# Designing a minibinder against a DUF4249 family protein

The target is a DUF4249 family protein from Rudanella.

Target sequence: MRKTFFALLLLLTGCDRLENFLAESKHDTIEVRIENQTGGPLTDVRVYTVQSVKVGTAYQPTRTDSVRFGDILPLTTQTGVFSEKNLRSSDGDMEIIATGSTGKRYRQRFGYFTNGHFLTATMQVQVQKDTIRFK

Starting binder: MSELQAYVEEFRRWLRDNAGASMEAFAAYLRSLYDRVGLEMFEAVMAEFHRQEGMTDPERIDRRVRYLVQLAEAAQ

The two are predicted to dock like this:
Amino acid sequence: MRKTFFALLLLLTGCDRLENFLAESKHDTIEVRIENQTGGPLTDVRVYTVQSVKVGTAYQPTRTDSVRFGDILPLTTQTGVFSEKNLRSSDGDMEIIATGSTGKRYRQRFGYFTNGHFLTATMQVQVQKDTIRFK
Amino acid sequence: MSELQAYVEEFRRWLRDNAGASMEAFAAYLRSLYDRVGLEMFEAVMAEFHRQEGMTDPERIDRRVRYLVQLAEAAQ
């Protein structure tokens, strides 16, 4: 067993070794908290998981799950939960889409997860008038 | 050997030589490298590492590099 395990470790690529470190912080769910700091209501707020999915010989970014946060009143927070049950076994990130009271569209990619596992239990999202901050 | 390639090889060696190390040790190493070379070189090193390892999707590389920067900046 030890010799076989040691030989398998020596065959790992640098990317495989890096992946092993990242995967130590696995979570089967992530709670996303979106705070509206824009000064007006946000409407039709959604967050997607976006993953690399193999189509033929190439990987394509694909929306694999979504959570609707609905409308978020100024200076309030809405919370949604994603589950690894709805993820593919690949890495990805998240995409927030929202509409402000002036019709401004907010759209940004954020976060990171790998092999269908979240790497943190929570994610804070602050939507501000001219930017989106992530914690 | 270029400065970029030297740091890529340093990172590759660290991963090989410390495969059993804790996540805390990994984060501390990332912070040490980040402090020595700064944000721009750190990003370049991590992106080039992934390309040399065969990762071809630039969006995937960007996601991975962004996360490695976050780990380095959060480590104390």
């Amino acid at each position: 067993m030890r010799k076989t395990f040691f030989a398998l470790l020596l065959l790992l690529t640098g990317c495989d070794r890096l992946e092993n470190f990242l995967a130590e912080s696995k979570h089967d769910t992530i709670e996303v908290r979106i705070e509206n700091q824009t000064g007006g209501p946000l409407t039709d707020v959604r967050v997607y998981t976006v993953q690399s999915v193999k189509v033929g010989t190439a990987y394509q970014p694909t929306r694999t799950d979504s959570v609707r946060f609905g409308d978020i009143l100024p200076l309030t927070t809405q919370t949604g939960v994603f589950s690894e049950k709805n993820l593919r076994s690949s890495d990805g990130d998240m995409e927030i889409i929202a509409t402000g009271s002036t019709g401004k569209r907010y759209r940004q990619r954020f976060g990171y997860f790998t092999n269908g596992h979240f790497l943190t239990a929570t994610m804070q999202v602050q939507v501000q008038k001219d930017t989106i901050r992530f914690k | 050997m270029s400065e970029l390639q030297a740091y890529v090889e340093e990172f590759r060696r660290w991963l090989r030589d410390n495969a059993g190390a804790s996540m805390e040790a990994f984060a501390a190493y990332l912070r040490s490298l980040y402090d020595r070379v700064g944000l721009e070189m750190f990003e370049a090193v991590m992106a080039e590492f992934h390309r040399q390892e065969g990762m071809t999707d630039p969006e995937r590389i960007d996601r991975r590099v962004r996360y490695l920067v976050q780990l380095a900046e959060a480590a104390q």

Every structure here is modelled, and every reported effect rests on a computed assessment of the interface rather than a measurement.

## The binder's loops and helix 4

What happens when the starting design, the first reference, takes Asp57Gly and Leu68Tyr? Loop residue Asp57 grazes the target's Ser52, and Leu68 in helix 4 rests against the target's Leu18. The pair is expected to hurt. No reliable binding arrangement emerges; a looser loop or a bulky ring beside Leu18 could be responsible.

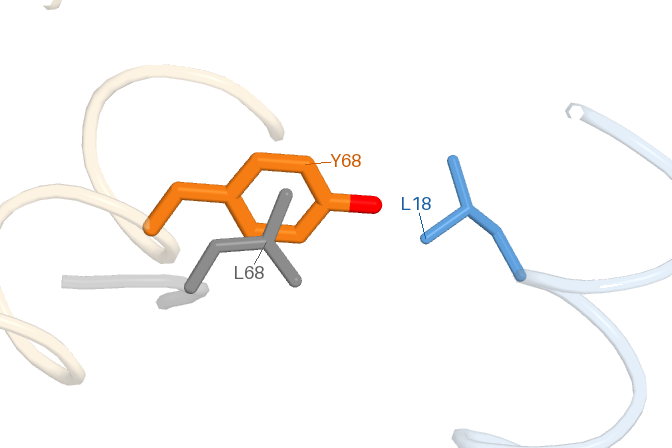
Leu68Tyr beside the target's Leu18, with the old side chain gray, the new one orange and target residues blue. Each close-up shows one of several predicted models, with close polar atoms joined by dashes; the discussion ignores those that don't recur across predictions.

How does Ser22Asp fare? This loop serine only brushes the target's Phe21 and Glu24. The variant underperforms in silico, and its placement is uncertain. A negative charge near Glu24 may be unwelcome, though such faint contacts are thin evidence.

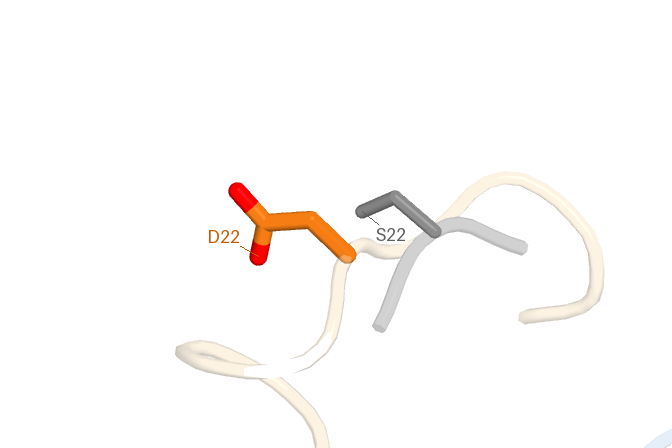
Ser22Asp, with no target residue close enough to draw.

What do Arg60His and Arg63Asn do in helix 4? Arg60 forms a salt bridge with the target's Asp91. Arg63 hydrogen-bonds to the target's Ser52 and lies against Gly92, Asp93 and Tyr112, close to the like-charged Arg109. Together the edits are predicted to be deleterious. The model cannot place this variant confidently, perhaps because two positive charges facing an acidic patch give way to shorter, largely neutral side chains.

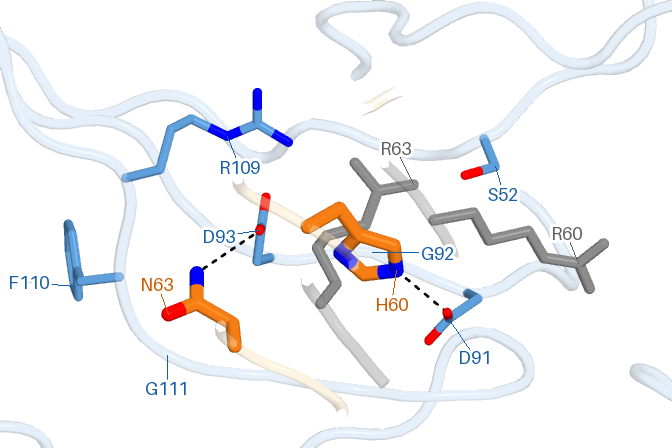
Arg60His and Arg63Asn near the target's Ser52, Asp91, Asp93 and Arg109.

And Arg60Ala, Arg63Lys and Arg66Gln? These alter the same two arginines plus Arg66, which pairs with the target's Asp93. They are expected to hurt badly, leaving no dependable pose. Lysine retains one charge, but losing the other two plausibly weakens the attraction to the target's aspartates.

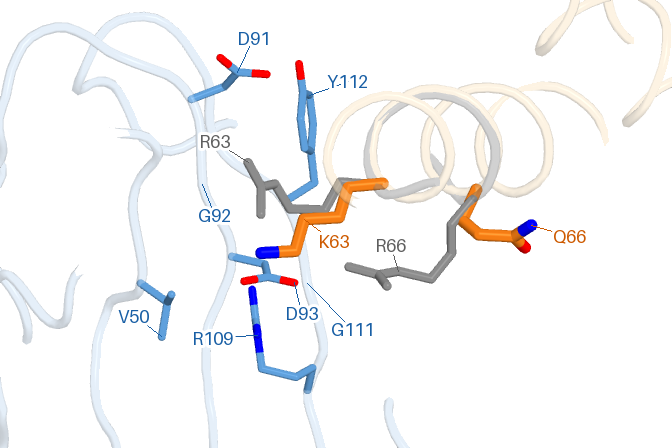
Arg63Lys and Arg66Gln, laid onto the earlier pose, near the target's Asp91, Asp93 and Arg109.

## Around the target's helix and Arg109

What follows from Arg16Glu? In helix 1, the binder's Arg16 lies against the target's Arg17. The edit is predicted to be beneficial, and this variant becomes the reference. Glu16 keeps that contact, and the binder's Phe49 gains one with the target's Leu18. No salt bridge is seen, but replacing a like charge with an opposite one probably eases repulsion.

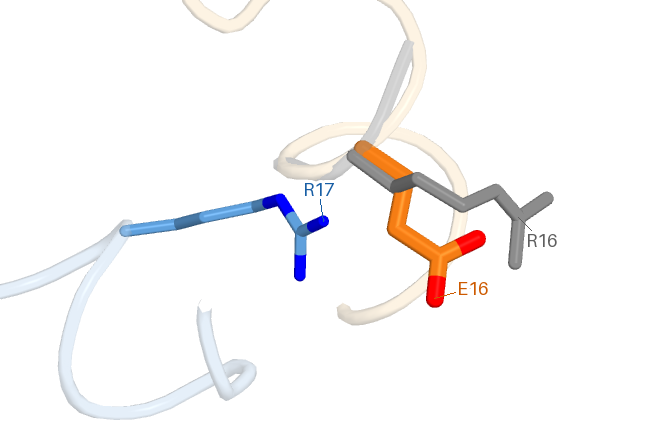
Arg16Glu beside the target's Arg17, with the old binder laid onto the new pose.

What about Glu59Gln in helix 4? Glu59 touches the target's Pro61 and forms a salt bridge with its Arg109. The variant underperforms in silico by a wide margin. Gln59 holds no lasting contact, and although other contacts appear, the binder's Phe49, Arg60 and Arg63 each lose one. Glutamine is about the size of glutamate, so the missing charge is the likely cause.

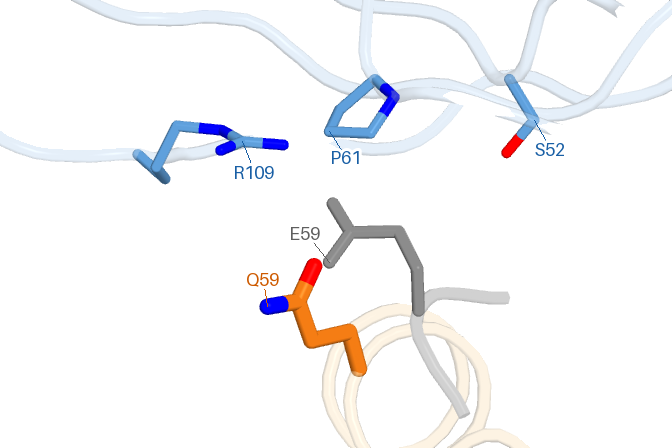
Glu59Gln near the target's Ser52, Pro61 and Arg109.

How does Phe26Met compare? Phe26, in helix 2, sits against the target's Leu18 and Phe21. This edit is expected to hurt. Methionine reaches both residues, but contacts shift elsewhere, and the binder's Phe49 loses Leu18. A rigid aromatic ring may support this hydrophobic cluster better than a flexible chain.

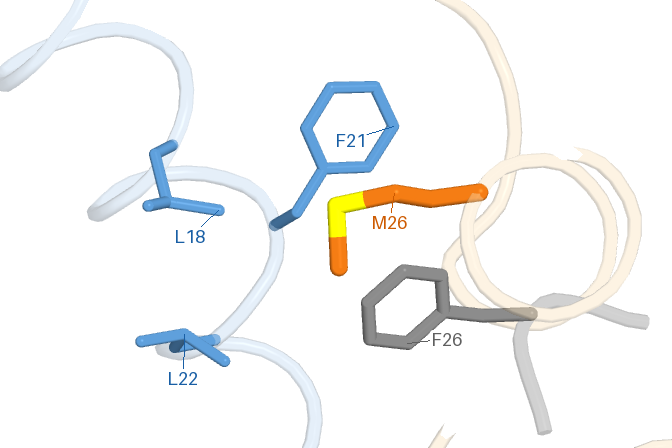
Phe26Met beside the target's Leu18, Phe21 and Leu22.

What comes of Leu15Ile with Glu16Met in helix 1? Leu15 touches the target's Arg17, Leu18 and Phe21, while Glu16 touches Arg17. The combination is predicted to be strongly deleterious. No trustworthy complex results. Isoleucine branches closer to the backbone and may fit poorly, while methionine gives up the charge that complements Arg17; either could matter.

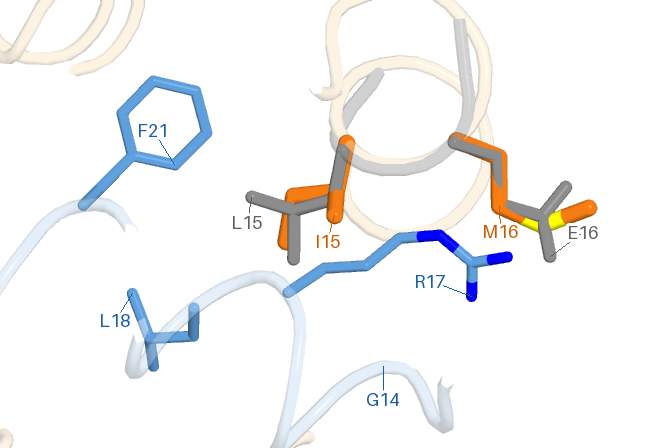
Leu15Ile and Glu16Met, laid onto the earlier pose, near the target's Arg17, Leu18 and Phe21.

## Helix 3 and its neighbours

What if Glu53Leu, Glu59Tyr and Arg60Lys come together? Glu53, in helix 3, hydrogen-bonds to the backbone of the target's Gly14 and Cys15, while Glu59 and Arg60 pair with the target's Arg109 and Asp91. The set is expected to hurt considerably. Leu53 merely touches Cys15, and the binder's new Tyr59 meets the target's own Tyr59 and Pro61. Lys60 still touches Asp91 and hydrogen-bonds to the target's Asn115. These contacts apparently cannot make up for the lost salt bridges and backbone hydrogen bonds.

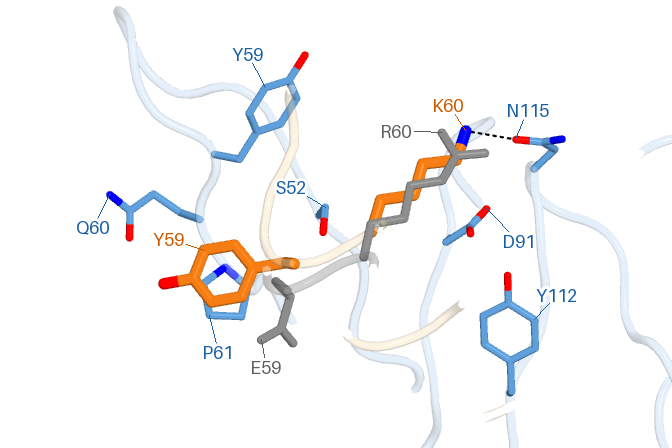
Glu59Tyr and Arg60Lys near the target's Tyr59, Pro61, Asp91 and Asn115.

How do Leu15Ala, Phe49Trp and Gln70Ala fare? Leu15 lies along the target's Arg17, Leu18 and Phe21. Phe49 in helix 3 covers the target's Gly14 and Leu18, and Gln70 in helix 4 meets its Phe134. The variant falls far short of the reference in silico and lacks a credible pose. The alanines may leave gaps while tryptophan crowds the target's helix, but the effects cannot be separated.

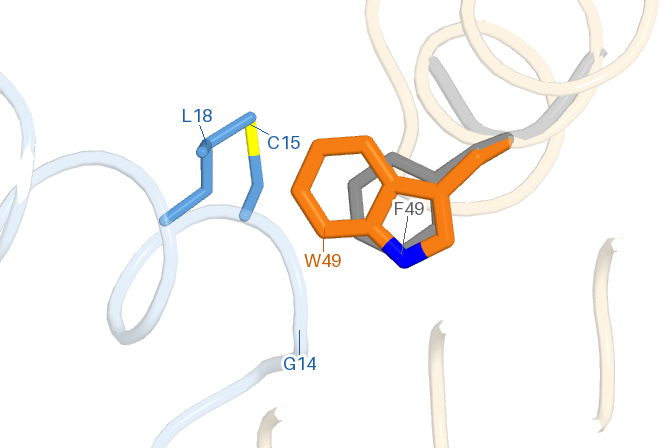
Phe49Trp, laid onto the earlier pose, near the target's Gly14, Cys15 and Leu18.

What do Met23Lys, Glu48Gln and Ala75Asp bring? Met23 in helix 2 skims the target's Phe21 and Glu24, whereas Glu48 in helix 3 and Ala75 near the C-terminus have no regular partner. The variant outperforms the reference in silico and replaces it. Lys23 lightly touches the target's Asn20, Phe21, Ala23 and Glu24, the other two make no stable contact, and the binder's Arg60 loses some packing against Asp91. A positive charge near Glu24 may help, but the contacts do not clearly explain the gain.

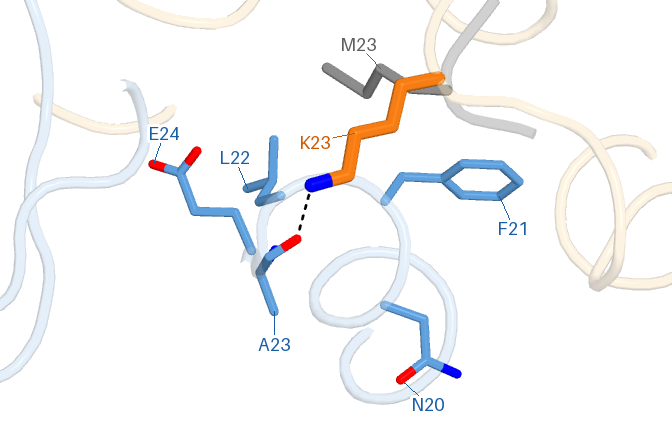
Met23Lys near the target's Asn20, Phe21, Ala23 and Glu24.

What is the effect of His50Leu? This helix 3 histidine only just reaches the target's Leu18. The edit is predicted to be highly deleterious. Leucine makes faint contact with the target's Cys15 and Leu18, a difference too small to explain the result.

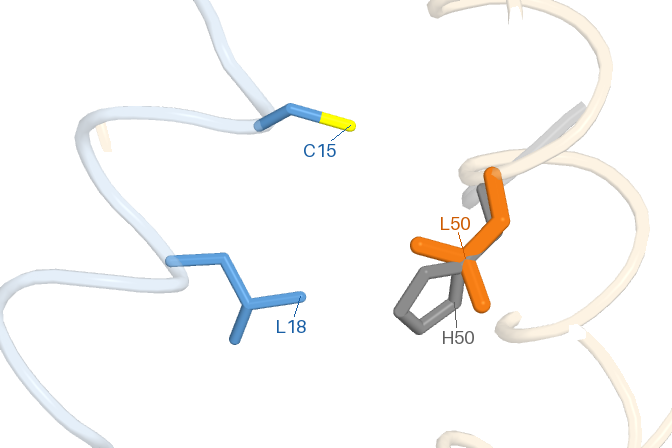
His50Leu near the target's Cys15 and Leu18.

What about His50Trp, Glu53Trp and Gln70Tyr? His50 grazes the target's Leu18, and Glu53 hydrogen-bonds to the backbone of its Gly14 and Cys15. In this reference, Gln70 touches the target's Phe110 and Phe134 and hydrogen-bonds to the Gly111 backbone. The trio is expected to hurt severely. The model finds no convincing arrangement, possibly because large rings crowd the interface and displace those hydrogen bonds.

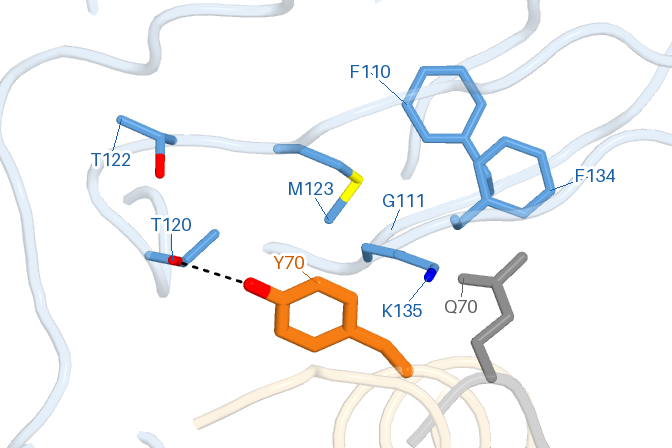
Gln70Tyr near the target's Phe110, Gly111, Phe134 and Lys135.

## The hydrophobic face and its surroundings

How do Ser22Thr, Ala27Val and Tyr67His perform? Ser22 brushes the target's Phe21, and Ala27 in helix 2 has no consistent target contact. Tyr67 in helix 4 lies across the target's Leu22, Gly111 and Tyr112. In silico, the variant underperforms sharply, and its position is unresolved. The smaller, more polar histidine is a natural suspect, since it replaces the best-connected residue of the three, but it is not tested alone.

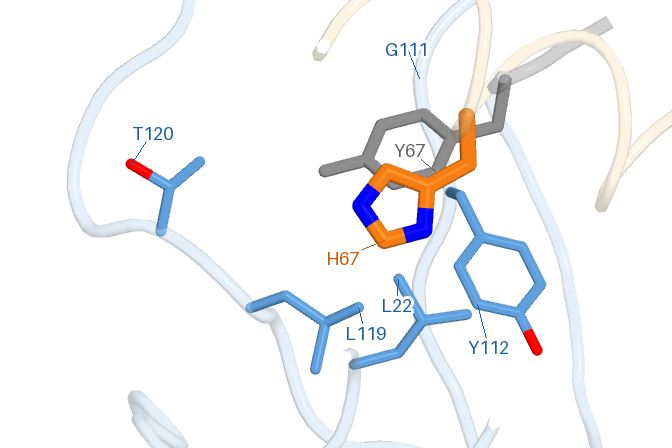
Tyr67His near the target's Leu22, Gly111, Tyr112 and Leu119.

What happens when Ala27Val accompanies Asp17Glu? Neither Ala27 nor Asp17, in helix 1, stays in touch with the target. The pair is expected to help and is carried forward in a new reference. The replacements also make no lasting contact, so the interface offers no explanation; glutamate's greater helix propensity is one possibility. Valine's presence here suggests it was not the main problem in the preceding variant.

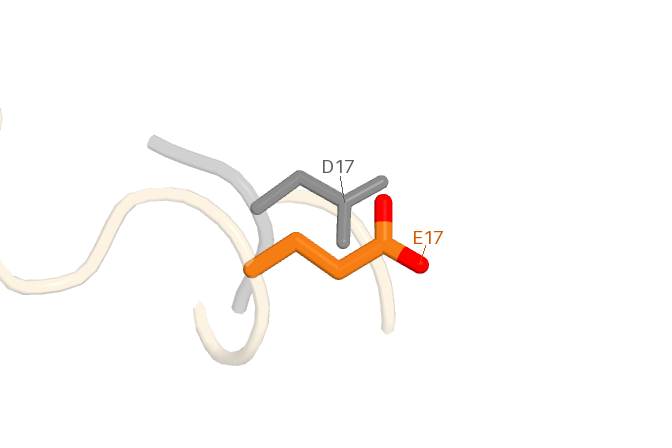
Asp17Glu, with no target residue close enough to draw.

Does Leu68Phe suit helix 4? Leu68 rests against the target's Leu18. The prediction is that this edit is strongly deleterious. Phenylalanine touches both Leu18 and Leu22 of the target, and the binder's His50 closes on Leu18. However, the binder's Leu15 and Glu16 lose the target's Arg17, and Asp75 loses a contact that it makes with the target's Lys135 in the reference. The ring may wedge the partners out of alignment, which would also fit the earlier variant containing Leu68Tyr.

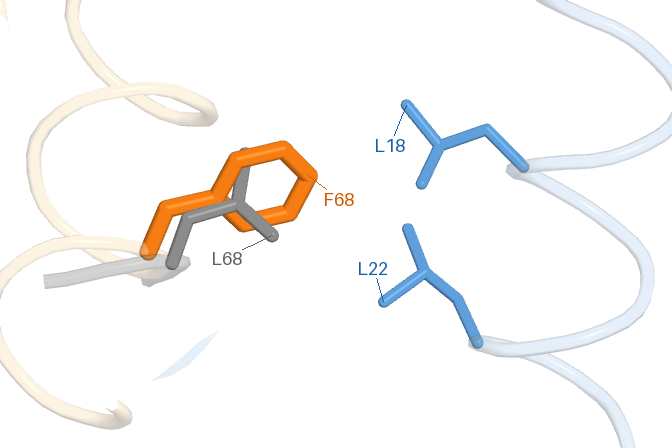
Leu68Phe beside the target's Leu18 and Leu22.

What results from Trp14Tyr, Phe49Tyr and Arg66Tyr? Trp14 in helix 1 contacts the target's Phe21, and Phe49 its Gly14 and Leu18. Arg66 pairs with the target's Asp93 while lying against Arg109. The three tyrosines are expected to hurt greatly, and no firm pose is found. A smaller ring at position 14, a hydroxyl in a nonpolar spot at 49 and a lost charge at 66 could each contribute.

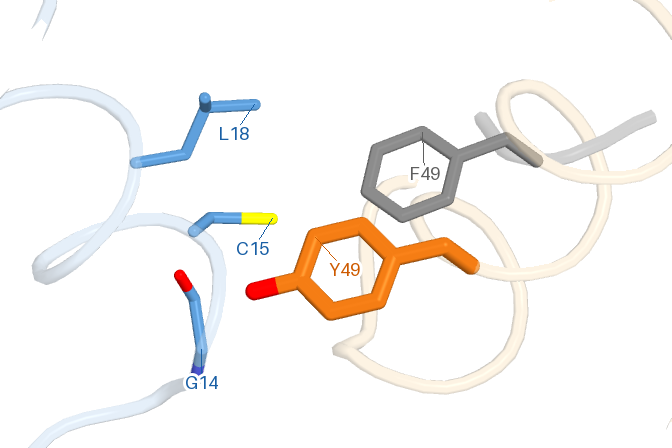
Phe49Tyr near the target's Gly14, Cys15 and Leu18.

How do Leu15Lys, Phe26Asn and Phe49Tyr compare? All three original residues touch the target's Leu18. Leu15 and Phe26 also meet its Phe21, Leu15 its Arg17, and Phe49 its Gly14. This variant substantially underperforms in silico. It cannot be placed with confidence, probably because polar groups enter a hydrophobic cluster and lysine brings a like charge near Arg17.

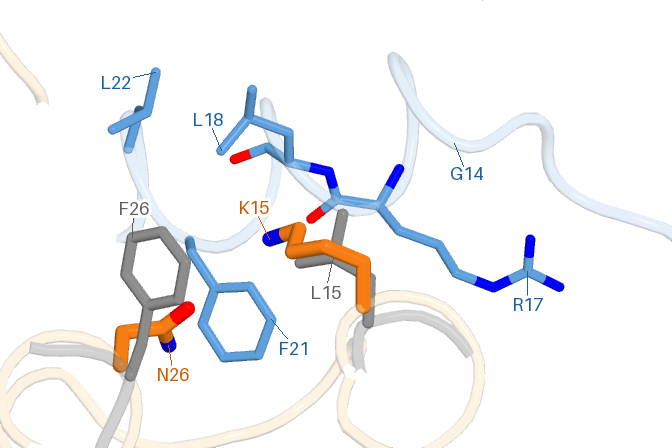
Leu15Lys and Phe26Asn, laid onto the earlier pose, near the target's Arg17, Leu18 and Phe21.

## The whole interface

The best design carries Arg16Glu, Asp17Glu, Met23Lys, Ala27Val, Glu48Gln and Ala75Asp. It far outperforms the starting binder in silico, and its interface is predicted with confidence.

Final binder: MSELQAYVEEFRRWLEENAGASKEAFVAYLRSLYDRVGLEMFEAVMAQFHRQEGMTDPERIDRRVRYLVQLAEADQ

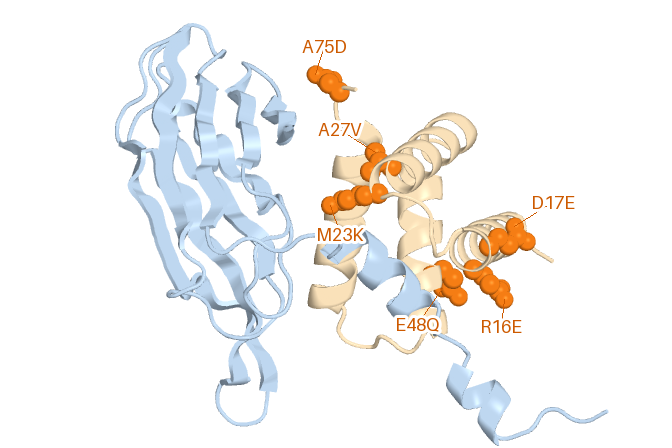
The final complex, with the target pale blue, the binder pale orange and side chains that differ from the start as orange spheres.

## What this target wants from a binder

Against the target's Leu18, Phe21 and Leu22, the predictions favor a closely fitted hydrophobic face: the binder's Trp14, Leu15, Phe26, Phe49, Tyr67 and Leu68. Single edits support phenylalanine over methionine at 26, leucine over phenylalanine at 68, and histidine over leucine at nearby 50. Evidence for the others comes from combined edits.

Around that face, they favor complementary charge. The clearest cases are the binder's Glu16 beside the target's Arg17 and Glu59 paired with its Arg109. The final model also sets the binder's Arg60, Arg63 and Arg66 against the target's Asp91 and Asp93, Arg64 against its Glu19, and Asp75 against its Lys135. The binder's Glu53 and Gln70 supply hydrogen bonds to the target's backbone.

The predictions argue against neutralizing Glu59, stripping arginines from helix 4, putting an aspartate at 22, or adding bulk or polarity around the target's Leu18. They favor keeping those contacts intact while matching charges at the rim and exploring positions just outside the interface.